Designing a nanobody against a RelE/ParE family toxin

The surface covered by this nanobody consisted of a short strand and two helices, with exposed hydrophobic side chains bordered by many acidic ones. It belongs to a RelE/ParE family toxin from a type II toxin-antitoxin system of Actinomycetes. All structures and binding effects described here were inferred by computation, not observed in experiments.

Target sequence: MSYAVRLLANAQRDLSDIEAYYDEKVPHETERCLDAIEAALDWIADHAHQPPVSRFGLRRVSTETFRYAVWYRLFEEERFVQVVAILHHRRGDDALAERVP

Starting nanobody: QVQLVESGGGSVQAGGSLRLSCAASGSRFKSRTMAWFRQAPGKGREGVAVIYGGQPIYDAVKGRFTISQDNAKNTLYLQMNSLKPEDTAMYYCAAAYYRLGVTDVPPDEEFLYWGQGTQVTVSS

Modelled complex:
């Protein structure tokens, strides 16, 4: 395992919102959706350096299913990842921009 | 989406032991990051121990306390040994979605779900 991974408070809230959405609208899919996001987070822990820097100085990994993007900042010297946002791909740059100083 | 209820607090003499429990409701208990925090009088809240995927990933007291979980019972535990007066605090159970490999004191803002706390008092 190469990188420590931590979700900032807003990214934790993104997951809570996603869980609540699926529990209300499509409850039989909630576990699969959260599993897909966790698999992407596990992948980032081993491969965080591979995706290029993209918008707002952040790197992005998409989930295999459910079409979410995990947006993160890599601190290579510290071997450390900050997950800034977990957003459905249909969300525009405005949602992501609110997460960047 | 999850409710947390602590129990097992109380008063004990220095050198004694206590076992705290945190009953969790809701789904996905085994895949959450679970933690114990404490807050002593006049101090800020601090992380004590963190567990993810059944593996402890942070331990502020270096072996005196053992965090564990029982996924069949949806219960988090803190075994507290060799207690000292400075361990006197309100102890809180907390949950978050994901945390891996981080060895620093966890900031409490990353934990979304909290119990109401259980008091531990250690006398000389």
């Amino acid at each position: 395992m190469s990188y420590a991974v931590r979700l900032l408070a807003n990214a934790q809230r993104d997951l809570s919102d996603i869980e609540a959405y699926y529990d209300e609208k499509v409850p039989h899919e909630t576990e699969r959706c959260l599993d897909a996001i966790e698999a992407a987070l596990d992948w980032i822990a081993d491969h965080a350096h591979q995706p290029p820097v993209s918008r707002f100085g952040l790197r992005r990994v998409s989930t295999e299913t459910f079409r979410y993007a995990v947006w993160y900042r890599l601190f290579e010297e510290e071997r450390f990842v900050q997950v800034v946002a977990i957003l459905h791909h249909r969300r525009g740059d405005d949602a992501l921009a609110e997460r960047v100083p | 989406q999850v409710q947390l209820v602590e129990s097992g607090g109380g008063s004990v003499q220095a050198g004694g032991s206590l076992r705290l429990s945190c009953a969790a409701s809701g789904s996905r208990f085994k895949s959450r990051t679970m933690a114990w925090f404490r807050q002593a009088p006049g101090k800020g809240r601090e992380g004590v121990a963190v567990i993810y995927g059944g593996q402890p990933i942070y331990d502020a007291v270096k072996g005196r306390f053992t965090i564990s979980q029982d996924n069949a019972k949806n219960t988090l535990y803190l075994q507290m040994n060799s207690l000292k007066p400075e361990d006197t605090a309100m102890y809180y159970c907390a949950a978050a979605y994901y945390r891996l490999g981080v060895t620093d004191v966890p900031p409490d803002e990353e934990f979304l779900y909290w119990g109401q706390g259980t008091q531990v008092t250690v006398s000389s």

Residues are numbered sequentially along each chain, without an antibody numbering scheme. Each design added a mutation to the reference, meaning the best nanobody so far, initially the starting sequence.

1. L112->Q changed a CDR3 leucine that rested against target Q12 and R13. Predicted binding was much weaker. The glutamine hydrogen-bonded to target Q12 but lost R13, the nanobody shifted, and binder R32 lost its salt bridge to target E19. The new bond apparently could not replace leucine's nonpolar packing.

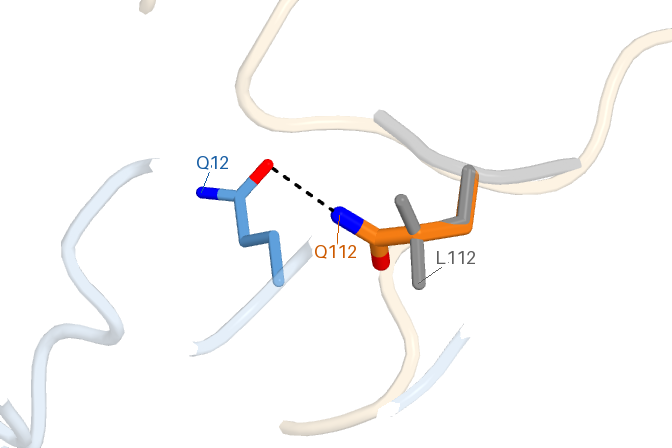
L112->Q near target Q12, with the old binder laid onto the new pose, the old side chain gray, the new one orange and target residues blue. Dashes in these pictures mark polar contacts in a single prediction; the text goes by what most predictions agree on, which may be fewer bonds.

2. Y98->L replaced a CDR3 tyrosine that lay against target V5, L7 and L41 and hydrogen-bonded to D42 and, through its backbone, Q12. The mutation was predicted to be strongly deleterious. Leucine touched only target R6, suggesting that hydrophobicity without tyrosine's reach and shape was insufficient.

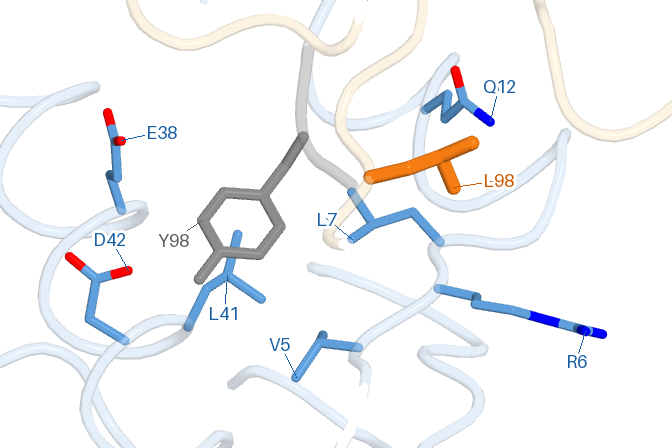
Y98->L with target V5, R6, L7, Q12, E38, L41 and D42.

3. Y97->L altered the neighboring tyrosine, which covered target L15, S16 and E19, hydrogen-bonded to E19 and made a backbone bond to Q12. This was expected to reduce affinity greatly. The complex could not be modelled reliably, so any explanation is tentative, but leucine offers neither a flat ring nor a hydroxyl.

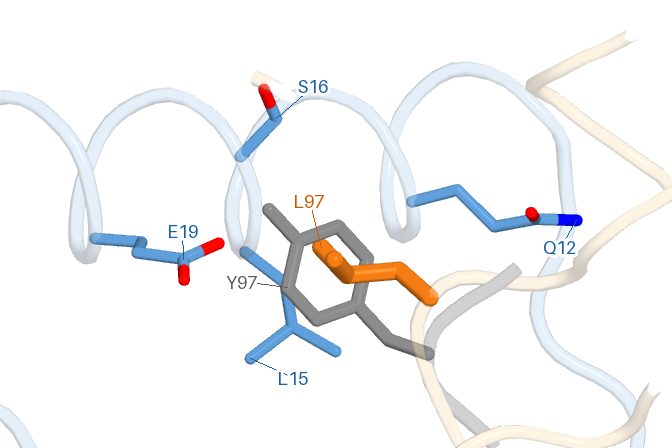
Y97->L with target Q12, L15, S16 and E19.

4. R28->S shortened a CDR1 arginine that touched target L34 and formed salt bridges with E31, D35 and E38. Predicted binding was weaker. The serine's backbone bonded to target E19, while binder K30 paired with target D35. That lysine may have partly compensated for the charge removed from this acidic patch.

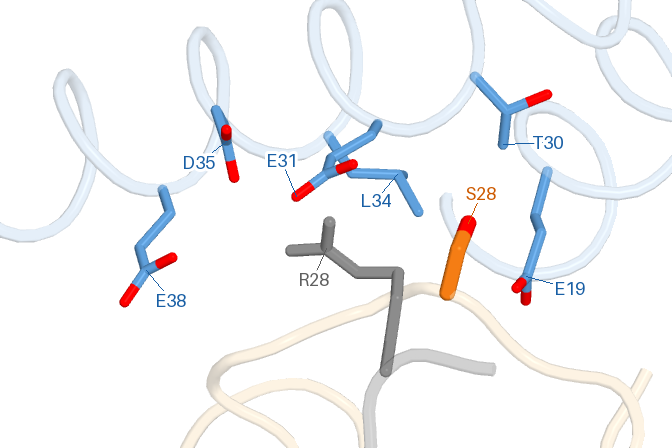
R28->S with target E19, T30, E31, L34, D35 and E38.

5. Y98->D put an acid in place of the ring that contacted target V5, L7, L41 and D42. A large reduction in affinity was expected. No dependable binding arrangement emerged. A short carboxylate would plausibly be unwelcome among hydrophobic side chains and close to target E38 and D42.

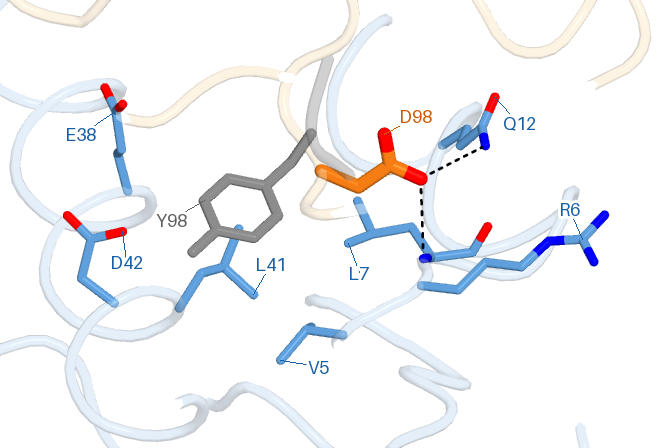
Y98->D with target V5, R6, L7, Q12, E38, L41 and D42.

6. R99->P changed a CDR3 residue that only grazed target V5. It was predicted to be highly deleterious. Proline made similarly little contact, but the flanking backbone hydrogen bonds disappeared, from binder Y98 to target Q12 and from binder L100 to target V5. Its constrained backbone probably distorted the loop.

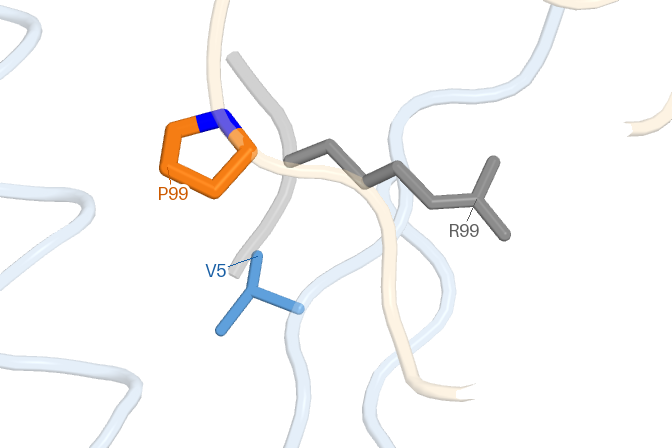
R99->P beside target V5.

7. L112->D introduced a negative charge where leucine leaned on target Q12 and R13. Predicted binding was far weaker, and the nanobody could not be placed with confidence. Although aspartate can pair with arginine, this result and the glutamine result suggested a preference for nonpolar contact with those target side chains.

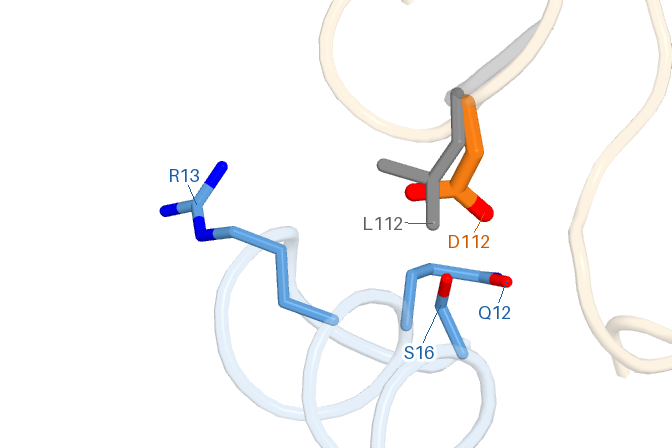
L112->D, laid onto the earlier design's pose, with target Q12, R13 and S16.

8. E110->W replaced a CDR3 glutamate that lay against target R6 and formed a salt bridge with it. Affinity was expected to fall sharply. Tryptophan still touched that arginine, but the charge pairing vanished, as did the backbone bonds from binder Y98 and L100. Both lost charge and added bulk may have contributed.

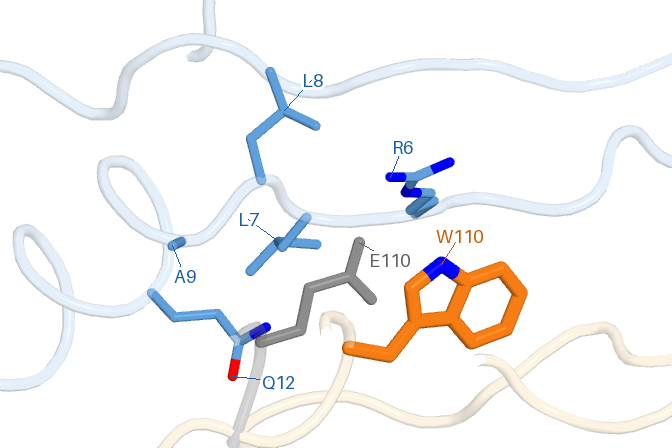
E110->W with target R6, L7, L8, A9 and Q12.

9. P107->L exchanged a CDR3 proline that had only marginal contact with target R6. The change was predicted to be deleterious. Leucine found no lasting partner, binder E109 lost target A9, and binder R28 switched acidic partners. The local contacts did not explain the result, though proline may have supported the loop's shape.

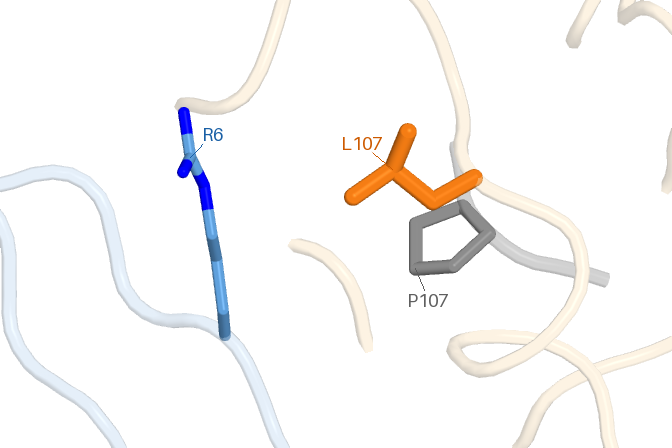
P107->L beside target R6.

10. S27->R lengthened a CDR1 residue that just brushed target E31. Much weaker binding was predicted. The arginine formed salt bridges with target E19, D23 and E31, but binder R32 lost its bridge to E19 and binder Y97 lost its packing there. The newcomer may have competed for an acid that was already well used.

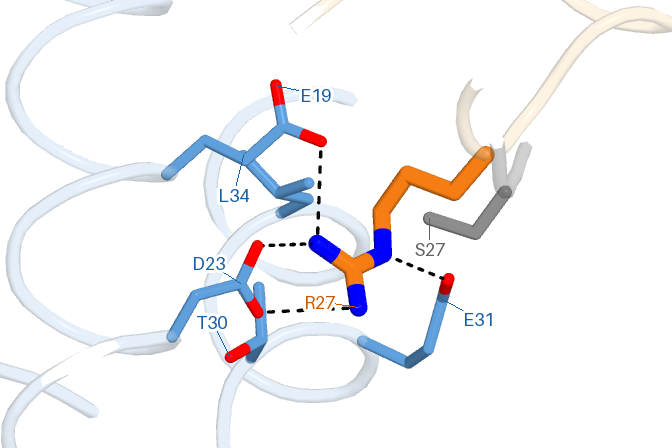
S27->R with target E19, D23, T30, E31 and L34.

11. Y98->H substituted a smaller, more polar ring for the tyrosine spanning target V5, L7, L41 and D42. This was predicted to be severely deleterious. Like leucine, histidine contacted only target R6, and binder L100 lost its backbone bond to the target strand. Aromatic character alone seemed insufficient to hold the site.

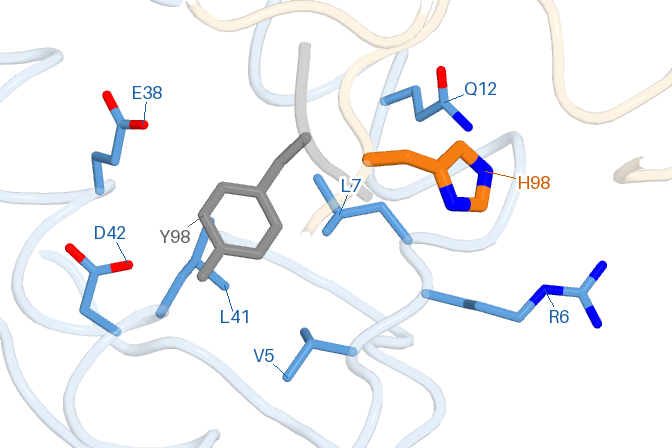
Y98->H with target V5, R6, L7, Q12, E38, L41 and D42.

12. G53->R added a side chain at a CDR2 position with no consistent target contact. The mutation was expected to enhance affinity, and this design became the reference. Arginine formed salt bridges with target E38 and D42, and binder Y52 gained a hydrogen bond to E38. Binder R28 moved from target D35 and E38 to E19 and D23. The gain probably came from engaging CDR2 with the acidic helix.

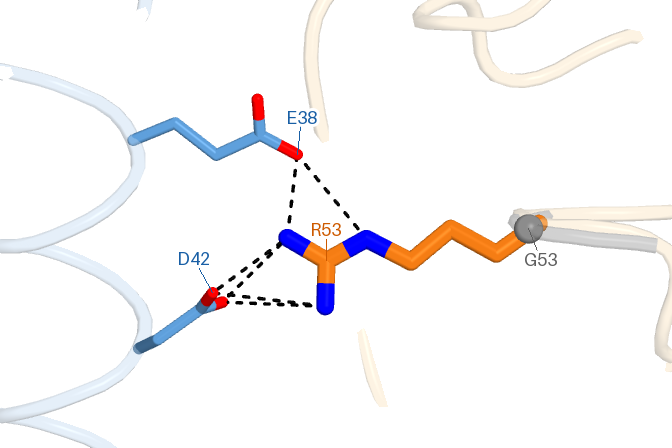
G53->R with target E38 and D42.

13. L112->Q was tried with R53 in place, again replacing the leucine against target Q12 and R13. Predicted binding was much weaker than for the new reference. Glutamine kept only the contact with target Q12, and binder V102 lost target R6. The apparent need for nonpolar packing here persisted.

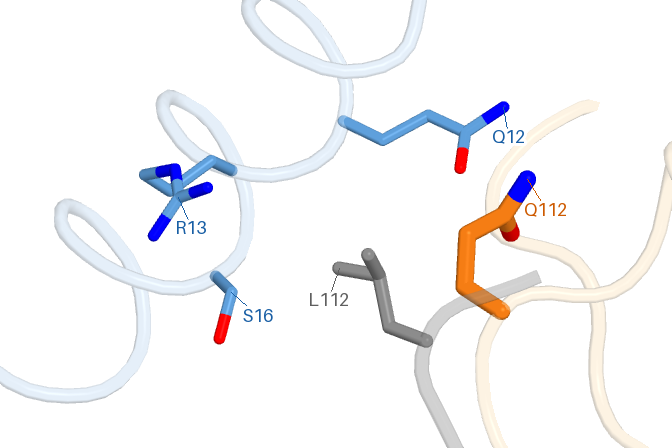
L112->Q with target Q12, R13 and S16.

14. L100->I moved a side-chain branch in the CDR3 residue whose backbone bonded to that of target V5. It was expected to reduce affinity substantially. Isoleucine kept the bond and added packing against target V5 and A45, while binder Y98 lost its backbone bond to target Q12. Branching nearer the backbone may have strained the loop, though the contacts hardly explained so large an effect.

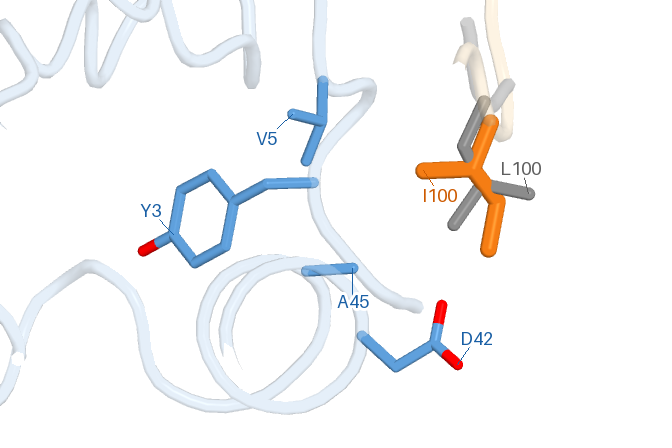
L100->I with target Y3, V5, D42 and A45.

15. Y98->F removed the hydroxyl from the tyrosine that now touched target V5, L7, E38 and L41 and bonded to D42 and Q12. Weaker binding was predicted. Phenylalanine retained the hydrophobic contacts but lost the hydrogen bonds. The penalty was milder than for leucine, aspartate or histidine against their reference, suggesting that both ring and hydroxyl mattered.

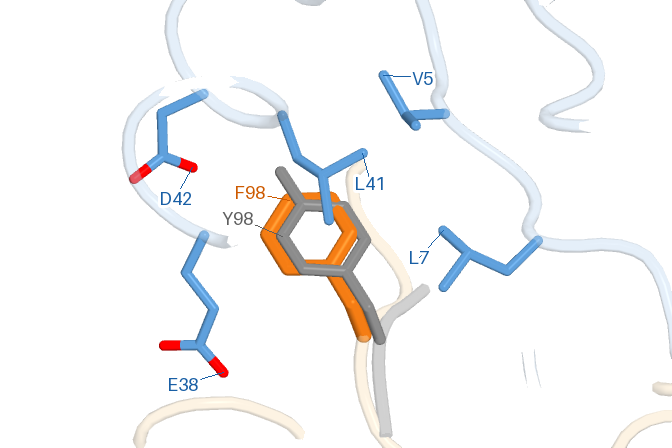
Y98->F with target V5, L7, E38, L41 and D42.

16. Y97->R placed a positive charge where tyrosine lay across target L15, S16 and E19. The prediction was strongly deleterious, with no trustworthy model of the complex. As with leucine, losing the ring and hydroxyl was a likely cause, and possible attraction to target E19 did not make up for it.

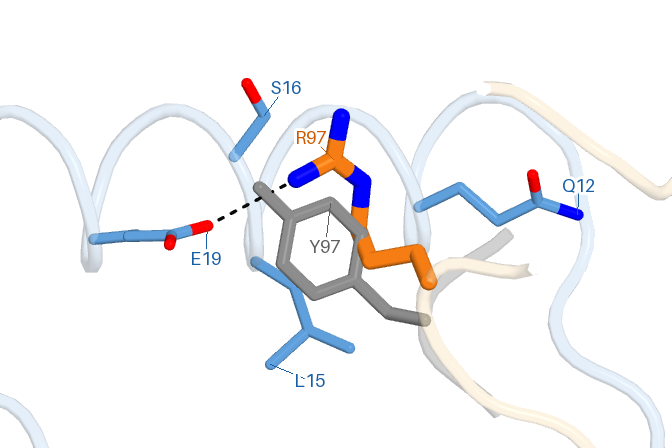
Y97->R with target Q12, L15, S16 and E19.

17. Y113->W enlarged a CDR3 aromatic residue that hydrogen-bonded to target S16. It was predicted to be beneficial and was carried forward with R53. Tryptophan had no persistent target contact, but binder V102 gained packing against target A4 and V5, and binder R28 regained target L34. The effect may have been indirect, through loop shape, as the residue's own contacts did not explain it.

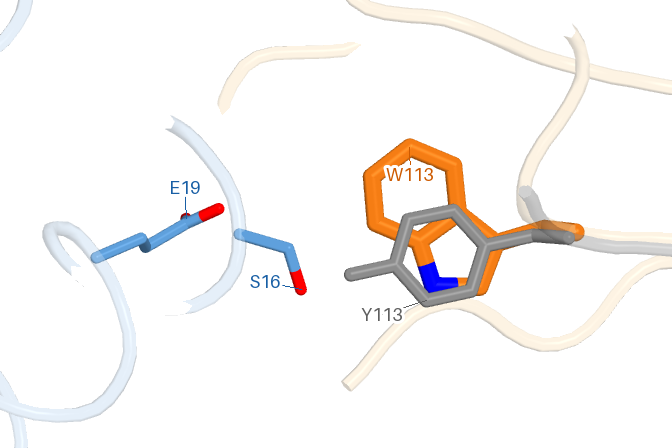
Y113->W with target S16 and E19.

The best design overall was G53->R/Y113->W, with predicted binding much stronger than that of the starting nanobody and a confidently modelled interface.

Final sequence: QVQLVESGGGSVQAGGSLRLSCAASGSRFKSRTMAWFRQAPGKGREGVAVIYRGQPIYDAVKGRFTISQDNAKNTLYLQMNSLKPEDTAMYYCAAAYYRLGVTDVPPDEEFLWWGQGTQVTVSS

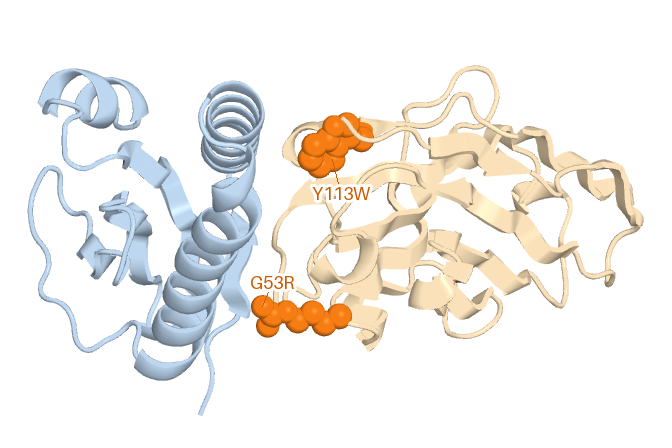
The final complex, with the target pale blue, the binder pale orange and the side chains from G53->R/Y113->W as orange spheres.

The predictions favored a binder anchored by CDR3. Binder position 97 called for tyrosine across target L15, S16 and E19, and position 98 for tyrosine covering target V5, L7 and L41 while bonding to D42. Around them, the preferred binder residues were leucine at 112 against target Q12 and R13, glutamate at 110 against target R6, and leucine at 100 with its backbone paired to target V5. Tryptophan was preferred to tyrosine at binder position 113, perhaps for structural support.

The target's acidic helix favored arginines at binder positions 28 and 53. In the final model, R53 paired with target E38 and D42, and R28 with target D35 and E38, although R28's partners varied between models.

The predictions argued against replacing binder Y97 or Y98, making L112 polar, or crowding target E19 with an arginine at binder position 27. They also disfavored changes likely to reshape the middle of CDR3, such as adding proline at 99, removing it at 107 or placing isoleucine at 100. Extra contacts alone were no assurance of stronger predicted binding.